Binder edits at a helical patch of 2-oxoglutarate carboxylase

A lone arginine, flanked by glutamates and small hydrophobic side chains, marks this site on the small subunit of bacterial 2-oxoglutarate carboxylase. The site spans two helices and nearby loops, and a 94-residue minibinder meets it mainly with its own first two helices. Every structure and outcome here is computed, and none has experimental support.

Target sequence: MAIRKILVANRSEIAIRVFRAANELGLRTVAVFAEEDKLALHRFKADEAYQIGKGLGPIEAYLSIPEVIRVALESGADAIHPGYGLLSESPEFAEACAEAGITFIGPSPDTMRKLGNKVAARNLAIAAGVPVMPATDPLPDDMEVVKAEARRVATR

Starting binder: NEELKELVKKIRRFSKLLRIVFGYFEDAEEMKKVARRAFAKFLKKSTDDEELPEKLVKGLEKMLSKAKNREEFFVKLKEFFKELIEYLEEKAKQ

Predicted starting complex, target first:
């Protein structure tokens, strides 16, 4: 399925960097913003922008799975890029995207859970004094990852 | 068949999610447009059948056209998916 419109489920510089990468690939962009961010620059750097989380605090707004899915459905977004932090490591959010027929740009829910389990197991082994191998960082460099993910999504 | 059983599972999850998400919409006519579009995209990702998605989307559109307001939208949405799931579950047994 071809991706034509991408929602960035994040804010500020994280969102702006993804918008720039998406624009370079010819994708239309959708921003979300909490009440506290109504004048934030990222709101004005996307092709469309929607307020989320009315009545919620700023962190709760960006963590609201149903509100982000609402905007994706309302705007007609084909994919959601979560940026980093916030919903980017939520298996539940990736599952909701899949259930709604929206491409989640990031690891699968199962992968997210497995990485969490490996980190917890490694931390337990360290506390018990057992030697461990260095963990591989699951998140690569910010801007190069963003461009690579956008290219993969755009060519699907 | 097994493909049909898997489709039923996906449709059931989709319908539950839609009911939650549409709680965040106000305008019934916008909700109908979004529902049609979302279901069409969902079906394209959920089955390789080339004809079934168009038929199901038209069925949803017809059912939702009977809703005169927001409350009736939820009634008709629930009715459509209940009937669809029952039909497909029965077909999956054959």
């Amino acid at each position: 399925m071809a991706i034509r419109k991408i929602l960035v489920a994040n804010r500020s510089e994280i969102a702006i960097r993804v918008f720039r990468a998406a624009n370079e690939l010819g994708l239309r962009t959708v921003a979300v913003f909490a009440e506290e961010d109504k004048l934030a620059l990222h709101r004005f750097k996307a092709d469309e922008a929607y307020q989320i989380g009315k009545g919620l605090g700023p962190i709760e707004a960006y963590l609201s799975i149903p509100e982000v899915i609402r905007v994706a459905l309302e705007s007609g977004a084909d994919a959601i890029h979560p940026g980093y932090g916030l919903l980017s490591e939520s298996p539940e959010f990736a599952e909701a995207c899949a259930e709604a027929g929206i491409t989640f740009i990031g690891p699968s829910p199962d992968t997210m859970r497995k990485l969490g389990n490996k980190v917890a197991a490694r931390n337990l082994a360290i506390a018990a004094g057992v030697p461990v191998m260095p963990a591989t960082d699951p998140l690569p460099d910010d801007m190069e990852v963003v461009k690579a993910e956008a290219r993969r999504v755009a060519t699907r | 068949n097994e493909e049909l059983k898997e489709l039923v599972k996906k449709i059931r999850r989709f319908s539950k999610l839609l009911r939650i998400v549409f709680g965040y919409f106000e305008d019934a006519e916008e909700m109908k447009k979004v529902a049609r579009r979302a279901f069409a995209k969902f079906l394209k990702k959920s089955t390789d059948d080339e004809e079934l998605p168009e038929k199901l989307v038209k069925g949803l559109e017809k059912m939702l056209s009977k809703a005169k307001n927001r409350e009736e939208f939820f009634v008709k949405l629930k009715e459509f998916f209940k009937e669809l799931i029952e039909y497909l579950e029965e077909k999956a047994k054959q």

All edits are to the binder. Each mutant is compared with the parent, meaning the best design so far, which at first is the starting binder.

Binder L17, on the first helix, rests against target A96, E99 and A100. What does L17→R do?

Result: The mutant is predicted to bind far worse, and no reliable pose emerges. Although arginine could in principle pair with E99, the two alanines probably need a compact, nonpolar partner.

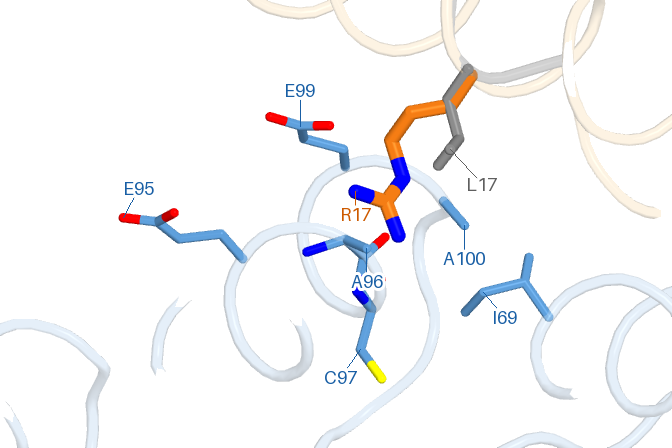
L17→R overlaid on the parent's pose near target A96, E99 and A100, with the old side chain gray, the new one orange and target residues blue. These views use one predicted model apiece and draw its polar contacts as dashes; some don't hold up in repeat predictions, and the text doesn't count them.

How does L17→Q, an uncharged replacement, fare against the same target A96, E99 and A100?

Result: It underperforms badly in silico, again without a credible pose. Since both polar replacements fail, the likely cost is the loss of leucine's hydrophobic packing, whatever the charge.

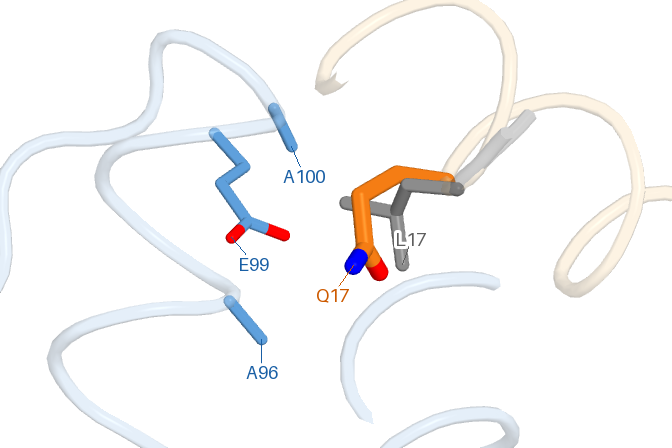
L17→Q overlaid on the parent's pose beside target A96, E99 and A100.

On the second helix, binder E30 lies near the like-charged target E74, and K44 grazes target M1. What follows from E30→Y + K44→L?

Result: The pair is computed to be highly unfavorable, leaving no dependable placement. Removing a repulsion evidently does not suffice, but the contacts do not reveal which edit does the damage.

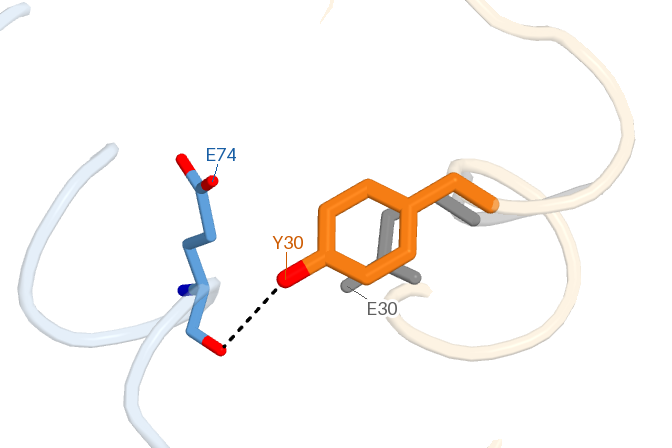
E30→Y beside target E74.

Binder F14, on the first helix, leans on target A100. What is the effect of adding a hydroxyl with F14→Y?

Result: The edit is predicted to be beneficial, and this mutant becomes the parent. Tyrosine keeps the contact with A100, while binder L17 loses touch with target A96. The hydroxyl may suit a partly exposed position, though no new hydrogen bond to the target explains the gain.

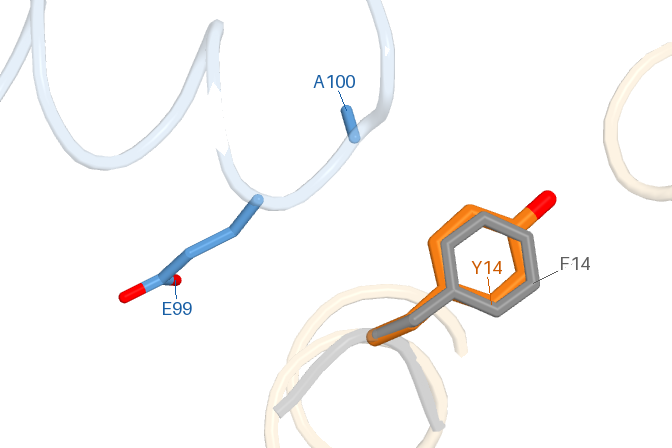
F14→Y beside target E99 and A100.

Binder Y14 touches target A100, F25 in the loop between the helices covers target R70 and E74, E30 sits near E74, and F42 skims target E99 to G101. What about Y14→F + F25→A + E30→Y + F42→M?

Result: This mutant is predicted to bind worse, and in a different pose. Binder F14 now meets target L25, A25 meets target I105, and Y30 lies on target I3, T103 and I105; M42 has no lasting partner. Losing the ring over R70 may release the original site, but no edit can be singled out.

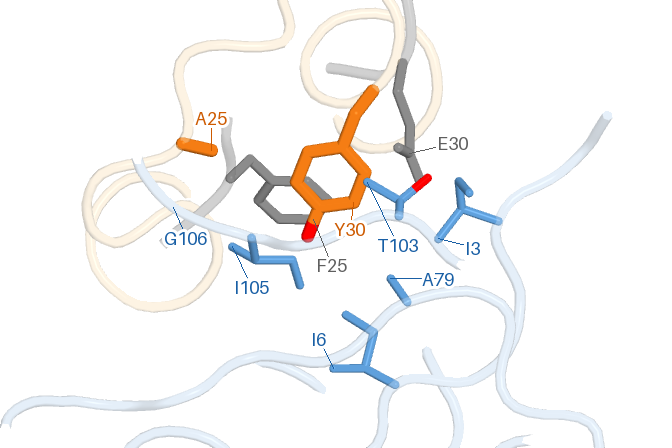
E30→Y and F25→A near target I3, T103 and I105, with the parent superimposed on the mutant's pose.

Binder Y24, late in the first helix, lies across target P66, E67 and R70. How does Y24→L compare?

Result: It underperforms in silico. Leucine reaches the same residues, and binder I20 gains contact with P66. A flat aromatic ring probably covers the proline and the arginine better than a branched side chain can.

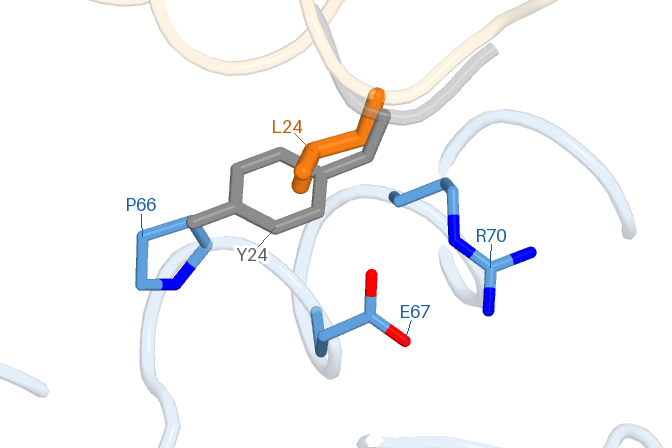
Y24→L beside target P66, E67 and R70.

Besides Y24 on target P66, E67 and R70, binder R37 hydrogen-bonds to the backbone of target L73 and E74, A38 brushes L73, and F42 skims target E99 to G101. What comes of Y24→F + R37→H + A38→P + F42→Y?

Result: The set is predicted to be severely deleterious, with no trustworthy pose. Proline likely disrupts the second helix, and histidine may be too short to replace arginine's hydrogen bonds. Phenylalanine at 24 cannot be judged in this company.

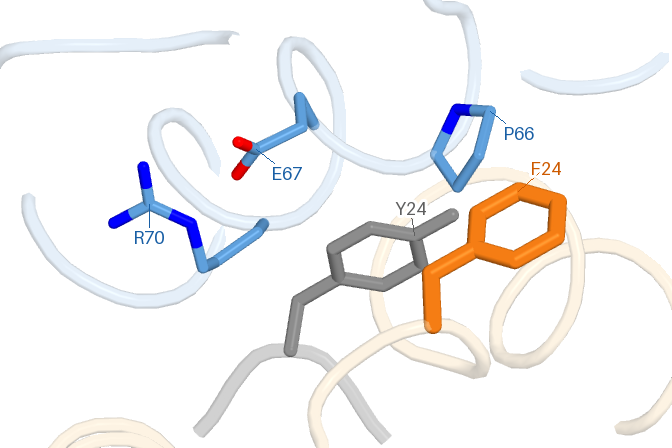
Y24→F overlaid on the parent's pose beside target P66, E67 and R70.

Binder A28, early in the second helix, has no regular target contact, while E30 still faces target E74. What does A28→V + E30→K do?

Result: The mutant outperforms the parent by a wide margin in silico and replaces it. K30 packs against E74 and forms a salt bridge with it, V28 stays off the target, and binder K45 loses contact with target M1. Turning repulsion into attraction is the likeliest cause, although valine's share is not tested separately.

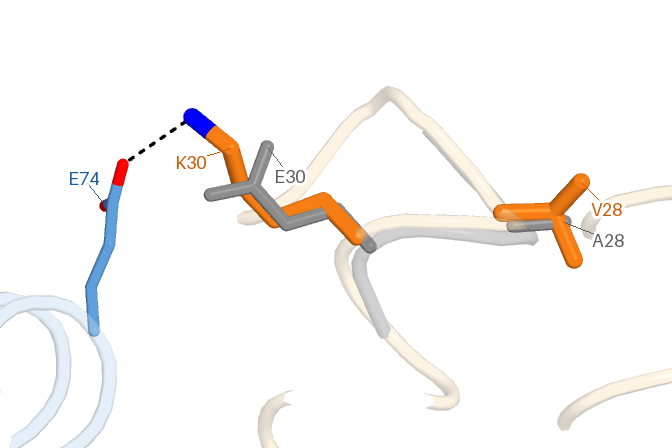
E30→K and A28→V, with target E74.

Binder K45, late in the second helix, touches target G101 and hydrogen-bonds to its backbone and to target T103. How does K45→V fare?

Result: The edit is predicted to be neutral, so the parent stays. Valine gives up the hydrogen bonds and nestles against target M1 and G101. Nonpolar packing seems to make up for the lost polar contacts.

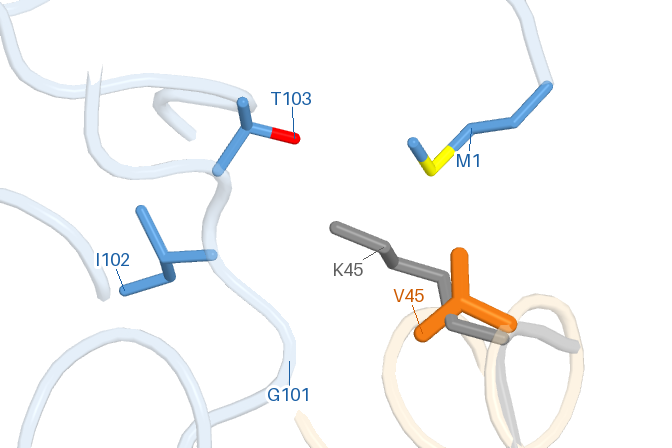
K45→V among target M1, G101, I102 and T103.

Binder L18, on the first helix, only just reaches target L73, and Y24 spans target P66, E67 and R70. What happens with L18→F + Y24→L?

Result: The combination is computed to be unfavorable, and the binder relocates. L24 settles among target H81, P82, I105, L124, A125 and A128, while F18 grazes target L25. Losing tyrosine may loosen the original pose; the part played by F18 is unclear.

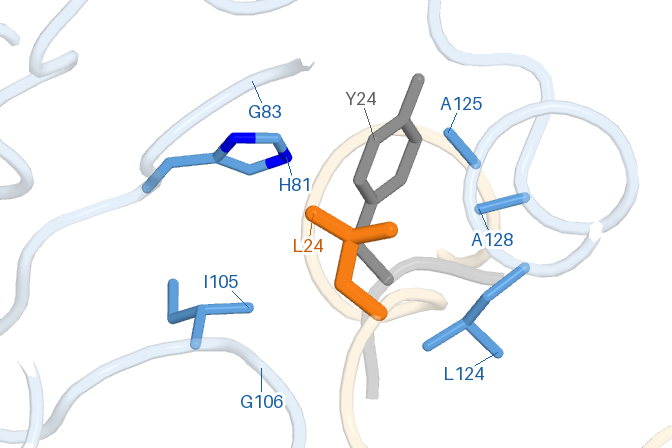
Y24→L near target H81, I105, L124, A125 and A128, with the parent superimposed on the mutant's pose.

Binder K41, on the second helix, forms a salt bridge with target D78 and a hydrogen bond to the backbone of target G76. With Y24 still on target P66, E67 and R70, what is the effect of Y24→L + K41→Q?

Result: The mutant is predicted to bind worse. L24 keeps tyrosine's partners, and Q41 touches D78 and bonds to the backbone of target G101, but the salt bridge is gone. Added packing of binder I20 on P66 and A38 on target L73 does not compensate. Because Y24→L is costly alone, the price of glutamine is uncertain.

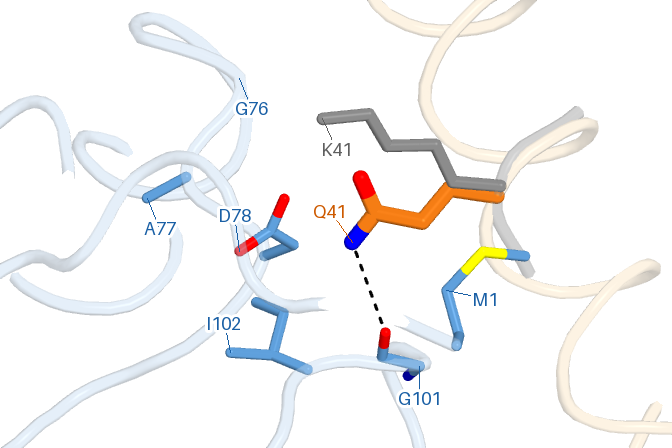
K41→Q among target G76, D78 and G101.

Binder R13, on the first helix, rests on target E99, and K30 pairs with target E74. What about R13→K + K30→Y?

Result: These edits are computed to be strongly unfavorable, and no convincing pose remains. Position 13 keeps its charge whereas position 30 loses it, so the broken salt bridge is the more probable cause, though neither edit is isolated.

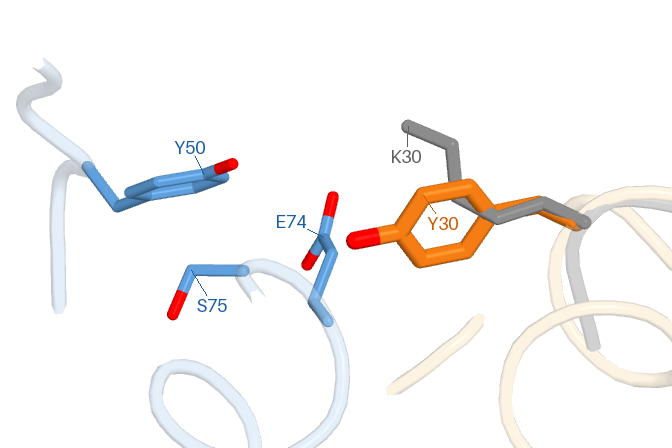
K30→Y overlaid on the parent's pose near target Y50, E74 and S75.

Binder Y24 contacts target P66, E67 and R70 as before, but the parent now carries V28 and K30. What does Y24→L alone do in this setting?

Result: Here it underperforms heavily in silico. The binder shifts, leaving L24 in faint contact with target G106 and P107. This supports the idea that tyrosine helps hold the pose, though the contacts do not explain why the penalty is larger with this parent.

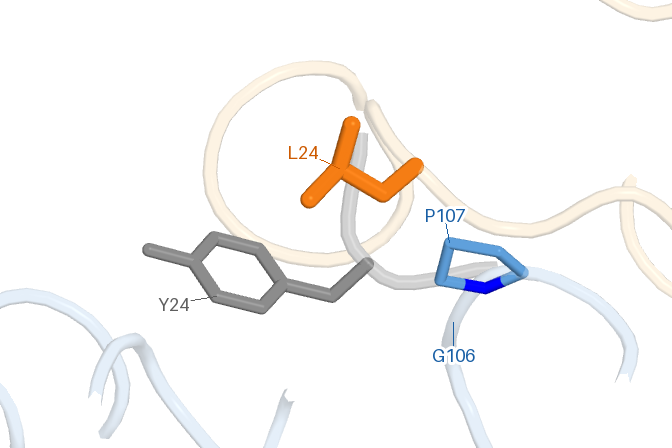
Y24→L near target G106 and P107, with the parent superimposed on the mutant's pose.

Binder Y14 and L17 share target A100, with L17 also on target E99; Y24 covers target P66, E67 and R70; and V34, on the second helix, sits on target L73 and E74. What follows from Y14→K + L17→D + Y24→K + V34→F?

Result: The mutant is predicted to bind much worse and cannot be placed with confidence. Charges replace much of the first helix's packing surface, and phenylalanine may crowd L73. Given the earlier polar replacements at 17, aspartate there could be enough alone.

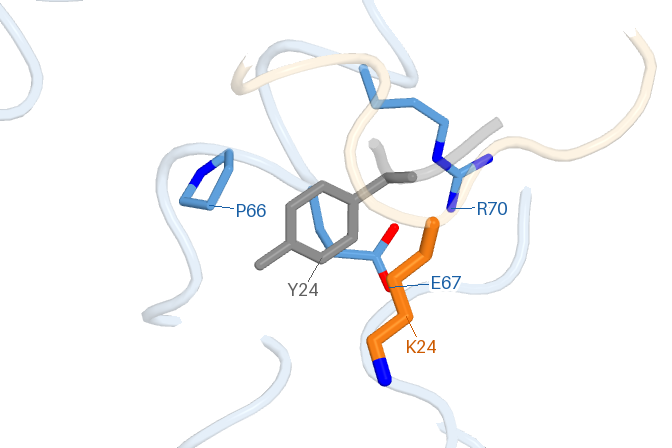
Y24→K overlaid on the parent's pose beside target P66, E67 and R70.

Binder Y24 and F25 flank target R70, R37 bonds to the backbone of target L73 and E74, and F42 skims target E99 to G101. How does Y24→F + F25→L + R37→Q + F42→A fare?

Result: The set is predicted to be highly deleterious, and the pose changes. Binder F24 brushes target I105 to P107 and N123, binder L25 lies on I105, Q37 grazes target A2 and I3, and A42 finds no steady partner. Altering both rings together with the arginine plausibly removes too many anchors, but blame cannot be divided.

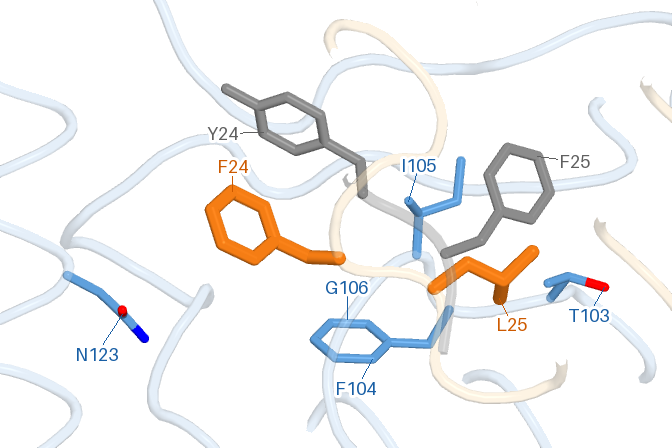
Y24→F and F25→L near target I105, G106 and N123, with the parent superimposed on the mutant's pose.

Binder L18 lightly touches target L73, G23 on the first helix has no consistent partner, K44 lies on target M1, and K45 bonds to target G101 and T103. What comes of L18→T + G23→Q + K44→R + K45→V?

Result: The mutant outperforms the parent in silico and takes its place. T18 still grazes L73, Q23 stays clear of the target, R44 and V45 both pack against M1, V45 also meets G101, and binder L17 regains target A96. Since K45→V alone is neutral, the gain probably involves the other edits. Replacing glycine may steady the first helix, but that is untested.

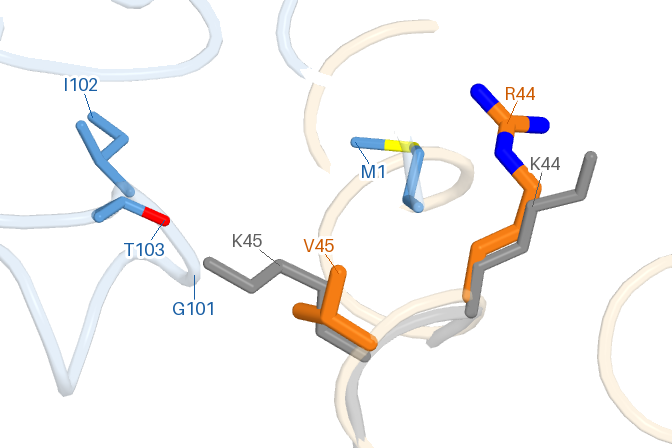
K45→V and K44→R near target M1, G101 and T103.

Binder I20, on the first helix, brushes target P66, F25 covers target R70 and E74, K41 holds target G76 and D78, and R44 lies on target M1. What is the effect of I20→V + F25→R + K41→P + R44→Y?

Result: It is computed to be very unfavorable, with no reliable pose. Proline removes a salt bridge and likely distorts the second helix, while arginine at 25 may repel R70. Either could account for the loss.

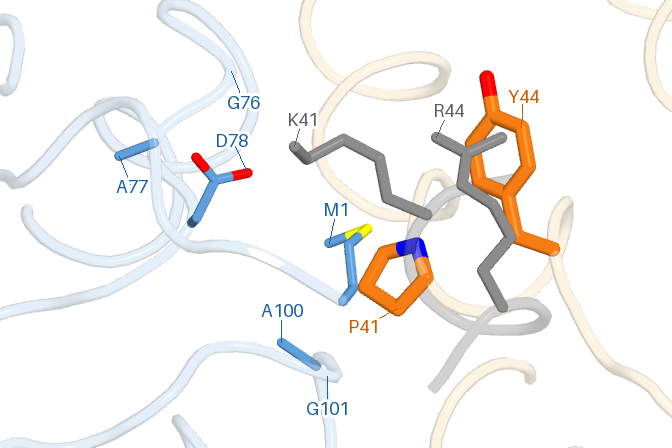
K41→P and R44→Y overlaid on the parent's pose near target M1, G76 and D78.

The best design overall carries F14→Y + L18→T + G23→Q + A28→V + E30→K + K44→R + K45→V. It is predicted to bind far better than the starting binder, with a confidently modelled interface.

Final binder: NEELKELVKKIRRYSKLTRIVFQYFEDVEKMKKVARRAFAKFLRVSTDDEELPEKLVKGLEKMLSKAKNREEFFVKLKEFFKELIEYLEEKAKQ

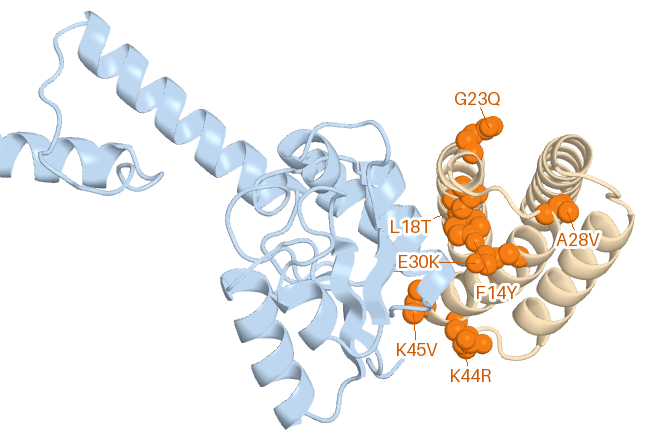
The final complex, with the target pale blue, the binder pale orange and side chains that differ from the start as orange spheres.

The predictions favor a binder that combines nonpolar packing with well-placed positive charges. The clearest preferences are leucine at binder position 17, against target A96, E99 and A100, and tyrosine at 24, across target P66, E67 and R70. Tyrosine is also favored over phenylalanine at 14. Binder V21, F25, V34 and A38 complete the packing on target I69, R70, L73 and E74, although none is tested alone.

Around this core, the models favor lysine at 30 opposite target E74, and retain binder R13 on target E99, R37 on the backbone of target L73 and E74, and K41 at target D78. Position 45 accepts lysine or valine. The predictions argue against polar side chains at 17 and leucine at 24 and, on the weaker evidence of combined edits, against glutamate or tyrosine at 30, replacing F25 or R37, and proline within the second helix.